The target is an aminotransferase class I/class II large domain-containing protein from Flavobacteriaceae.

Target sequence: MKDDTFVSNCYLLNKNIRKYTISELKKLNCECISSNTNFIYFSLSNYKKHYFKQLENNNIEGVRIYEEQGKWTRITVGKMDEMKKFIKAIE

Starting binder: SPLQEMFVSSIDYILEMYRRNDPRKWLRVRKRLRELRAEMEKAETDEEQVSLMRQVMEVLDNN

The predicted pose of the binder on its target:
Amino acid sequence: MKDDTFVSNCYLLNKNIRKYTISELKKLNCECISSNTNFIYFSLSNYKKHYFKQLENNNIEGVRIYEEQGKWTRITVGKMDEMKKFIKAIE
Amino acid sequence: SPLQEMFVSSIDYILEMYRRNDPRKWLRVRKRLRELRAEMEKAETDEEQVSLMRQVMEVLDNN
Repeated sequence: MKDDTFVSNCYLLNKNIRKYTISELKKLNCECISSNTNFIYFSLSNYKKHYFKQLENNNIEGVRIYEEQGKWTRITVGKMDEMKKFIKAIE
Repeated sequence: SPLQEMFVSSIDYILEMYRRNDPRKWLRVRKRLRELRAEMEKAETDEEQVSLMRQVMEVLDNN
């Protein structure tokens, strides 16, 4: 991707992917904090499975995890197929 | 705290991302985000830290 395209519309390009990801996280009982950035912050306090175990079992790396109940974590919004893989891993 | 560290690093990343990619928005938000970053470093509880991060998001949404 050319630099001028990326610079001009970086956060707008991610909007649909961000909305998809937030919608799926909410279905998994994760409260979200987000804005026009590359980050989604979400709560694991009501998430039903073991988040770290789901990531490990599905070879998802690079996510900082707080093990205590009610902890917040972050994901960087990537490409749609990457976000779908992430959601599949934790559903 | 790990949550505090995540939010502080996030604020730093957001400031740099806007500085590079949307300098006019960066100029509108940089002072307030730096103030919230300083408050984040002083915050002692997860609840305070989450509340401050929501304020960061509100600043971004409103500018």

Every structure and every effect on binding described here is computed, not measured.

## Mutant 1: positions 10, 14 and 53

Q: What happens if we mutate the binder's serine 10 to aspartate, isoleucine 14 to tryptophan and methionine 53 to isoleucine? In helix 1, Ser10 touches target Phe39 and hydrogen-bonds to Tyr41 and Arg74, while Ile14 meets target Thr37. In helix 3, Met53 rests against target Tyr41.

A: This is a better predicted binder, and all three mutations carry forward. Asp10 keeps the hydrogen bond to target Tyr41 and forms a salt bridge with Arg74. Trp14 covers target Thr37, Phe39 and Tyr41 and hydrogen-bonds to Asn38, while Ile53 adds target Ile33. Charge pairing and broader packing probably contribute, though their shares cannot be separated.

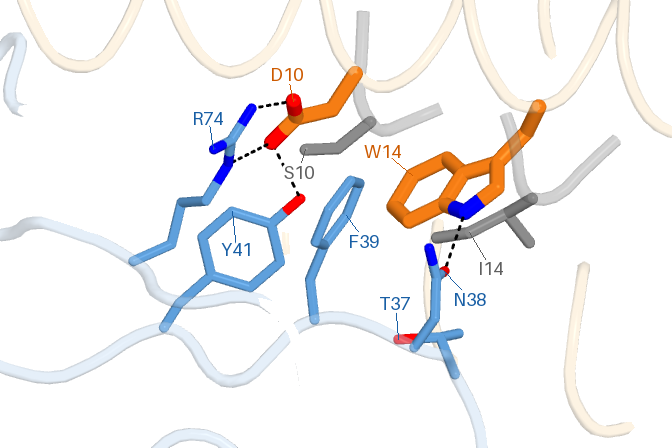
Serine 10 to aspartate and isoleucine 14 to tryptophan, with old side chains gray, new ones orange, and target Thr37, Asn38, Phe39, Tyr41 and Arg74 blue. These views use one predicted model apiece and draw its polar contacts as dashes; the text counts only contacts that most of the models share.

## Mutant 2: positions 7 and 10

Q: What about phenylalanine 7 to glutamine with aspartate 10 to valine? Both helix 1 residues touch target Tyr41, and Asp10 pairs with target Arg74.

A: The pair is expected to hurt badly. No reliable bound arrangement emerges, so we can only infer the cause: valine cannot make aspartate's polar bonds, and glutamine gives up an aromatic ring.

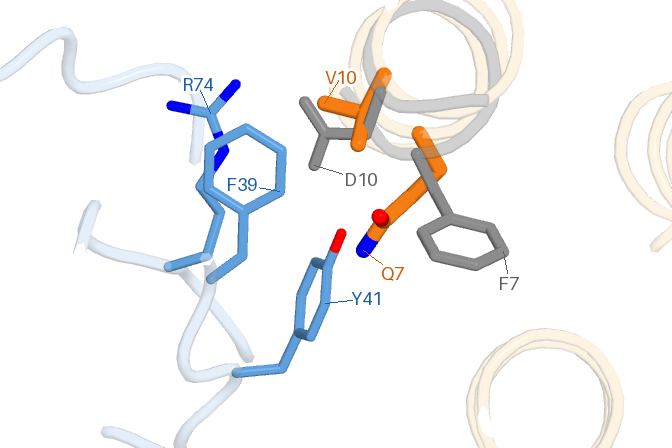
Aspartate 10 to valine and phenylalanine 7 to glutamine, overlaid on the earlier pose beside target Phe39, Tyr41 and Arg74.

## Mutant 3: positions 10 and 57

Q: Suppose aspartate 10 to valine comes instead with methionine 57 to threonine? Met57, in helix 3, lies against target Ser35 and Tyr41.

A: Predicted binding is far poorer, and the binder's placement is uncertain. Suspicion falls on the recurring valine, although the shorter threonine may also sacrifice packing.

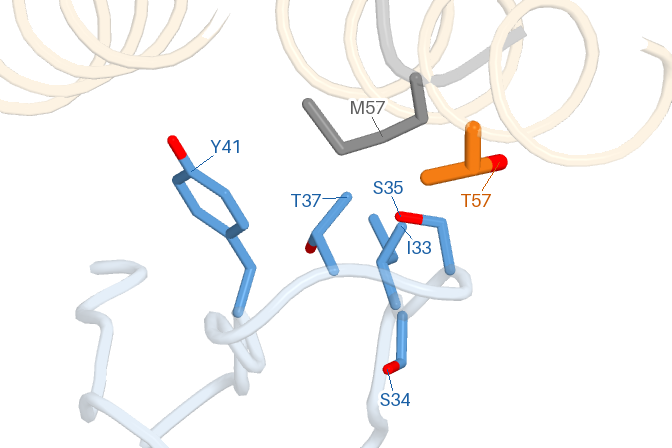
Methionine 57 to threonine, near target Ile33, Ser35 and Tyr41.

## Mutant 4: positions 46 and 49

Q: How do aspartate 46 to leucine and glutamine 49 to tyrosine fare in helix 3? Asp46 grazes target Lys71, and Gln49 has no consistent partner on the target.

A: They are expected to help, and both join the best design so far. Leu46 only brushes target Gly70 and Trp72, and Tyr49 makes no lasting contact, so the contacts do not explain the gain.

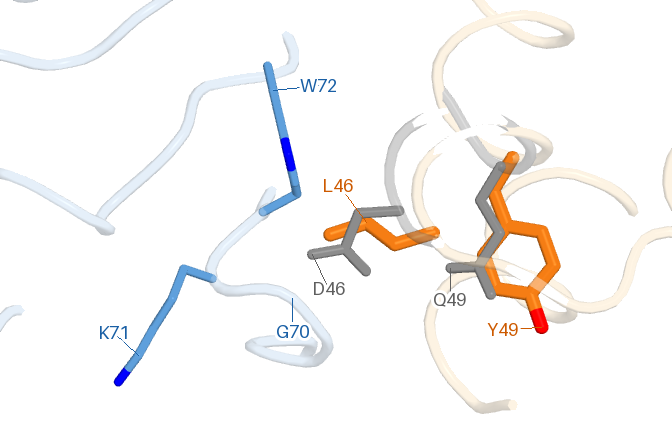
Aspartate 46 to leucine and glutamine 49 to tyrosine, with target Gly70, Lys71 and Trp72.

## Mutant 5: positions 13 and 54

Q: Binder Tyr13, in helix 1, touches target Phe39. Binder Arg54, in helix 3, forms a salt bridge with target Glu31 and leans on Ile33. What follows from tyrosine 13 to arginine and arginine 54 to tyrosine?

A: We get a much poorer predicted binder. Arg13 sits near target Arg74, where like charges probably repel. Tyr54 still meets target Ile33, but offers Glu31 a hydrogen bond without a complementary charge.

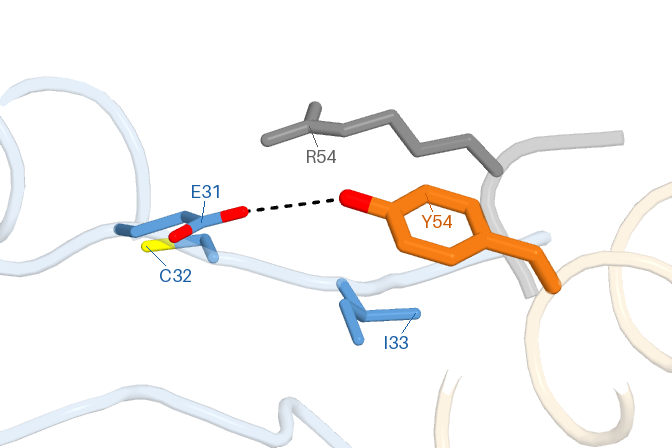
Arginine 54 to tyrosine, beside target Glu31, Cys32 and Ile33.

## Mutant 6: positions 14 and 22

Q: What if we change tryptophan 14 to threonine and aspartate 22 to tryptophan? Trp14 spans target Thr37, Phe39 and Tyr41, while Asp22, in a loop, has no regular target contact.

A: This is expected to hurt greatly. Thr14 reaches only target Thr37, and Trp22 just skims target Asn36. The binder shifts, its Leu3 leaving target Trp72 and its Met6 and Asp10 losing their packing against target Tyr41. The large ring at 14 may help seat the whole helix.

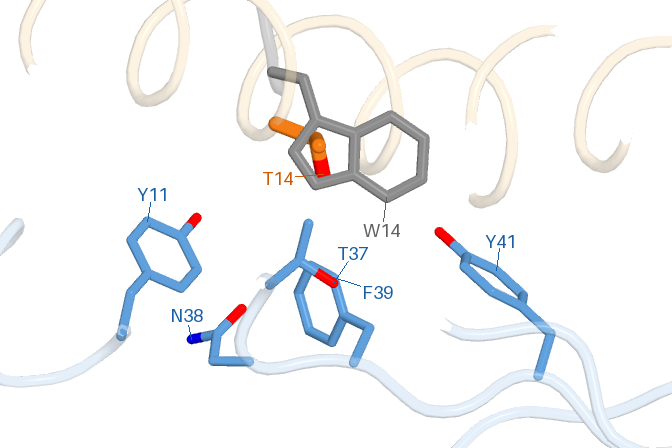
Tryptophan 14 to threonine, with target Thr37, Asn38, Phe39 and Tyr41.

## Mutant 7: positions 7 and 54

Q: Binder Phe7 meets target Tyr41, and binder Arg54 meets target Glu31 and Ile33. What do you expect from phenylalanine 7 to tryptophan and arginine 54 to methionine?

A: The mutant is a poorer predicted binder. Trp7 still touches target Tyr41 and Met54 still touches target Ile33, but the salt bridge is gone. That loss is a plausible cause, though the larger ring could also matter.

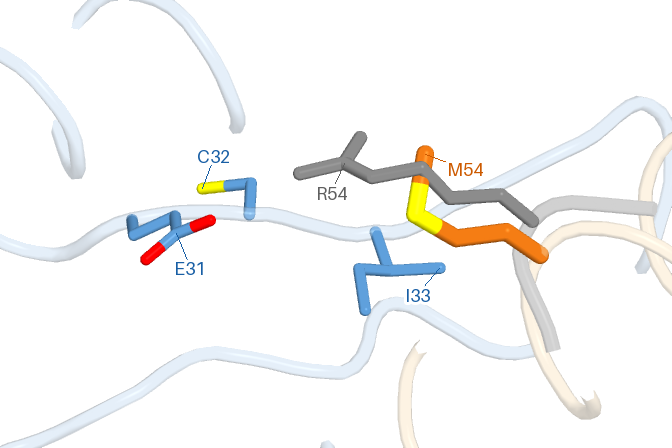
Arginine 54 to methionine, next to target Glu31, Cys32 and Ile33.

## Mutant 8: positions 6, 13 and 22

Q: How about methionine 6 to aspartate, tyrosine 13 to glutamate and aspartate 22 to phenylalanine? In helix 1, Met6 lies against target Tyr41 and Arg74, and Tyr13 against target Phe39. Asp22 has no stable target partner.

A: Together they are expected to hurt severely, and no dependable complex is predicted. Acids near target Arg74 might look attractive, but these probably remove nonpolar packing and are costly to bury.

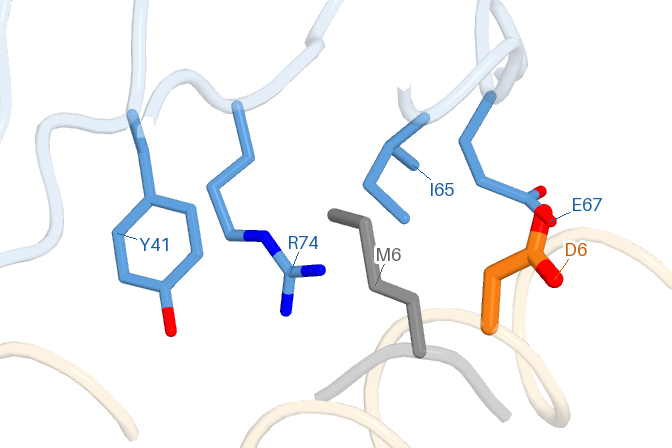
Methionine 6 to aspartate, overlaid on the earlier pose with target Tyr41, Ile65, Glu67 and Arg74.

## Mutant 9: positions 17 and 21

Q: At the end of helix 1, Met17 touches target Cys10 and Asn21 grazes target Val7. What comes of methionine 17 to glutamate and asparagine 21 to histidine?

A: Predicted binding is about unchanged, and neither mutation is kept. Glu17 has no persistent contact, His21 brushes target Asp4 and Val7, and binder Tyr13 gains a hydrogen bond to target Asn38. This edge may matter little, or small effects may cancel.

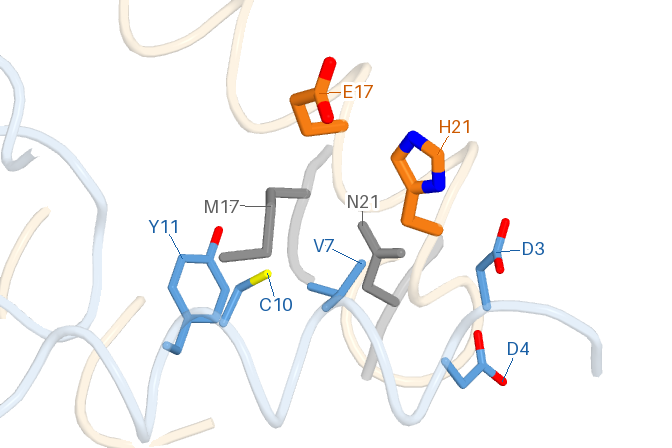
Asparagine 21 to histidine and methionine 17 to glutamate, near target Asp4, Val7 and Cys10.

## Mutant 10: positions 50, 54 and 57

Q: How does helix 3 take valine 50 to leucine, arginine 54 to phenylalanine and methionine 57 to histidine? Val50 touches target Trp72, Arg54 pairs with target Glu31, and Met57 covers target Ser34, Ser35 and Tyr41.

A: The result is a far poorer predicted binder with no trustworthy placement. Phenylalanine cannot form the salt bridge, and three reshaped side chains may fit this surface badly.

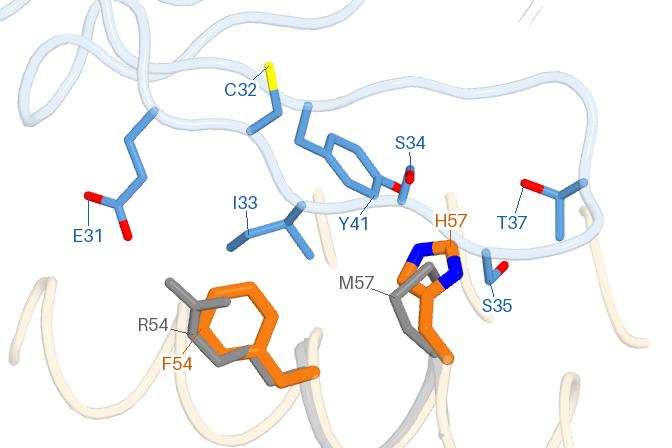
Methionine 57 to histidine and arginine 54 to phenylalanine, overlaid on the earlier pose by target Glu31, Ile33, Ser35 and Tyr41.

## Mutant 11: positions 2, 10 and 60

Q: What of proline 2 to arginine, aspartate 10 to lysine and leucine 60 to isoleucine? Pro2, early in helix 1, skims target Glu67. Asp10 pairs with target Arg74, and Leu60, late in helix 3, touches target Thr37.

A: These are expected to hurt a great deal, and the binding mode is unresolved. A likely culprit is lysine, which would put a positive charge beside target Arg74.

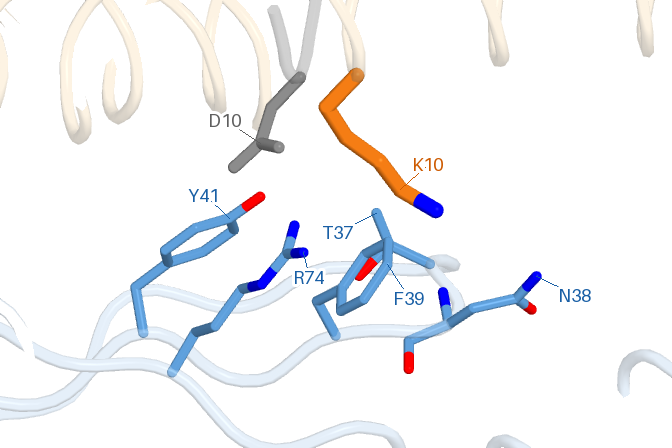
Aspartate 10 to lysine, with target Phe39, Tyr41 and Arg74.

## Mutant 12: positions 13, 14 and 60

Q: Between them, binder Tyr13, Trp14 and Leu60 cover target Thr37, Phe39 and Tyr41. Where do tyrosine 13 to methionine, tryptophan 14 to aspartate and leucine 60 to histidine lead?

A: They give a much poorer predicted binder that cannot be placed reliably. A small, charged aspartate is presumably ill suited to the aromatic patch that tryptophan covers, though the other mutations may share the blame.

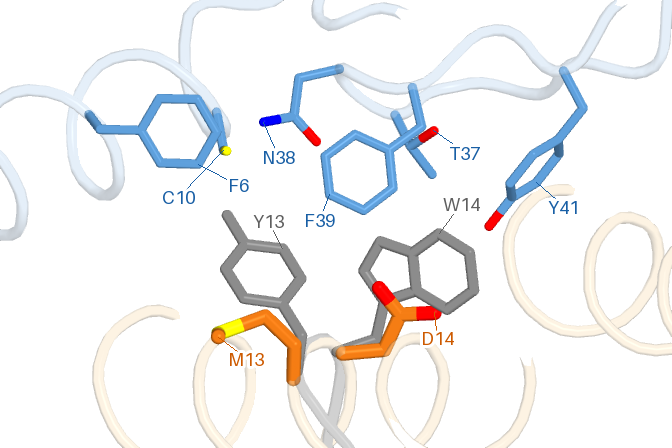
Tryptophan 14 to aspartate and tyrosine 13 to methionine, overlaid on the earlier pose near target Thr37, Phe39 and Tyr41.

## Mutant 13: positions 7 and 10

Q: Binder Phe7 and Asp10 both engage target Tyr41. What happens with phenylalanine 7 to glycine and aspartate 10 to proline?

A: Predicted binding suffers heavily, with no convincing complex. Both side-chain interactions are removed, and helix 1 may itself be destabilized, since glycine is very flexible and proline lacks a backbone hydrogen-bond donor.

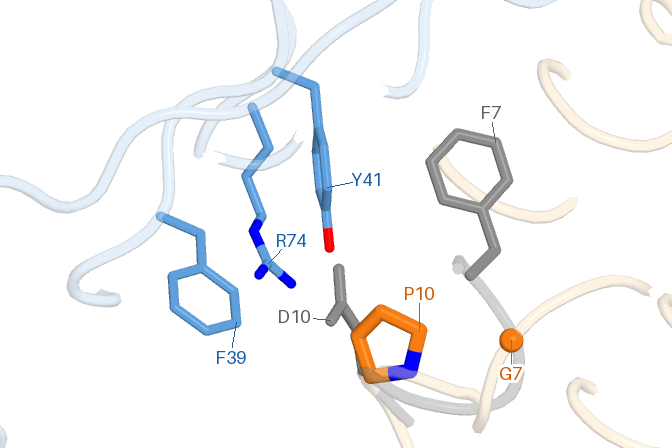
Aspartate 10 to proline and phenylalanine 7 to glycine, overlaid on the earlier pose with target Phe39, Tyr41 and Arg74.

## Mutant 14: positions 7 and 53

Q: And phenylalanine 7 to tyrosine with isoleucine 53 to leucine? Both old residues touch target Tyr41, and Ile53 also meets target Ile33.

A: The combination is expected to hurt. Both new residues keep those partners, while binder Leu46 settles against target Trp72 and binder Met6 loses target Tyr41. These contacts offer no clear explanation, though exact shape may matter here.

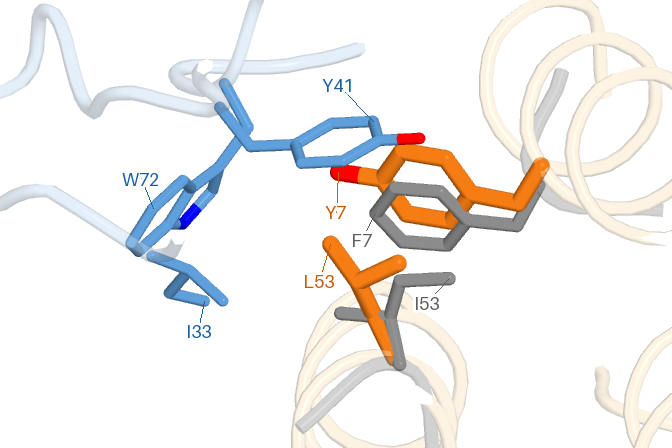
Isoleucine 53 to leucine and phenylalanine 7 to tyrosine, beside target Ile33, Tyr41 and Trp72.

## Mutant 15: positions 7, 20 and 46

Q: How would you judge phenylalanine 7 to leucine, arginine 20 to glutamate and leucine 46 to phenylalanine? Phe7 rests on target Tyr41, Arg20 in helix 1 has no regular target contact, and Leu46 brushes target Gly70 and Trp72.

A: This is a far poorer predicted binder, even though Phe46 lies against target Gln69, Gly70 and Trp72. Leu7 retains target Tyr41 and Glu20 finds no partner, but binder Leu3 loses target Trp72. That loss, the missing ring at 7 or the charge reversal could outweigh the added packing.

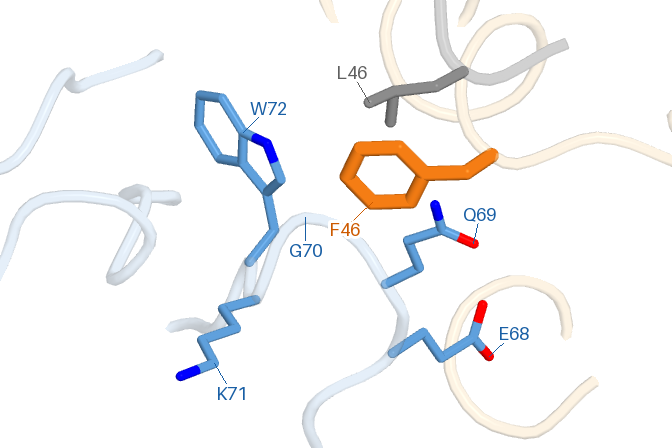
Leucine 46 to phenylalanine, with target Gln69, Gly70 and Trp72.

## Mutant 16: positions 2, 7 and 10

Q: What if we combine proline 2 to alanine, phenylalanine 7 to leucine and aspartate 10 to lysine? Pro2 grazes target Glu67, Phe7 touches target Tyr41, and Asp10 bonds to target Tyr41 and Arg74.

A: The set is expected to hurt sharply, leaving the bound position in doubt. Repulsion between Lys10 and target Arg74 is again plausible, but is not tested alone.

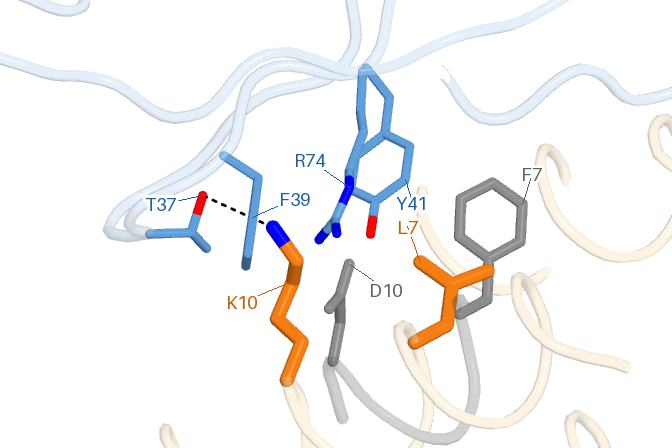
Aspartate 10 to lysine and phenylalanine 7 to leucine, near target Phe39, Tyr41 and Arg74.

## Mutant 17: positions 3 and 26

Q: What do leucine 3 to phenylalanine and tryptophan 26 to tyrosine do? Leu3, in helix 1, touches target Trp72, while Trp26, in helix 2, makes no consistent target contact.

A: They yield a better predicted binder, and both are kept. Phe3 spreads across target Tyr66, Glu67, Trp72 and Thr73, while Tyr26 remains without a target partner. Binder Met6 trades target Tyr41 for Val63, and binder Tyr49 reaches target Glu67. Binder Asp10 and Tyr13 lose packing against target Tyr41 and Phe39, respectively. The broader reach of Phe3 is the likely benefit, though Tyr26 could act through the binder's fold.

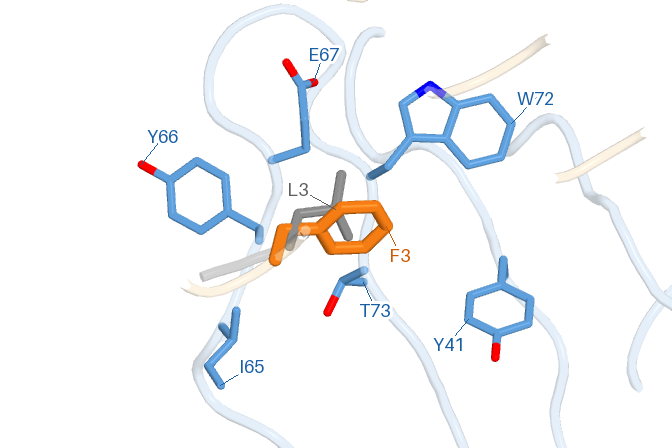
Leucine 3 to phenylalanine, with the old binder overlaid on the new pose beside target Tyr66, Glu67, Trp72 and Thr73.

## The resulting design

Mutant 17 is the best overall and a far better predicted binder than the start. It carries Phe3, Asp10, Trp14, Tyr26, Leu46, Tyr49 and Ile53.

Final sequence: SPFQEMFVSDIDYWLEMYRRNDPRKYLRVRKRLRELRAEMEKAETLEEYVSLIRQVMEVLDNN

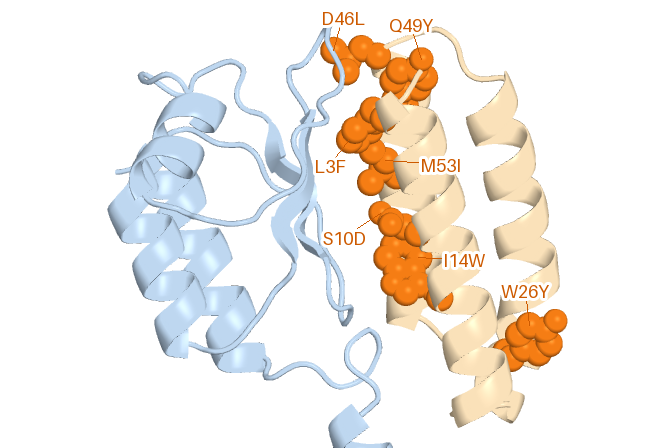
The whole final complex, with the target pale blue, the binder pale orange and side chains that differ from the start as orange spheres.

## What this target wants

The predictions favor a binder that surrounds target Tyr41 with hydrophobic side chains from helices 1 and 3, supported by salt bridges. Because mutations always come in groups, the preference at each position is an inference.

On helix 1, they favor phenylalanine at 3 against target Tyr66 and Trp72, methionine at 6 against target Val63, Ile65 and Arg74, and phenylalanine at 7 against target Tyr41. Aspartate suits position 10, bonding to target Tyr41 and Arg74, and tryptophan at 14 is broad enough to cover target Thr37, Phe39 and Tyr41.

On helix 3, they favor nonpolar side chains: Val50 on target Trp72, and Ile53 and Met57 on target Ile33 and Tyr41. Arg54 supplies the positive charge for target Glu31. At the edges, Leu46 and Tyr49 meet the target loop from Glu67 to Gly70, and Asp61 hydrogen-bonds to the backbone of target Asn36.

The predictions disfavor positive charge at binder positions 10 or 13, valine or proline at 10, aspartate at 6, small polar residues at 14 and an uncharged residue at 54. Every mutant that replaces binder Phe7 is also a poorer predicted binder, even when the replacement is aromatic.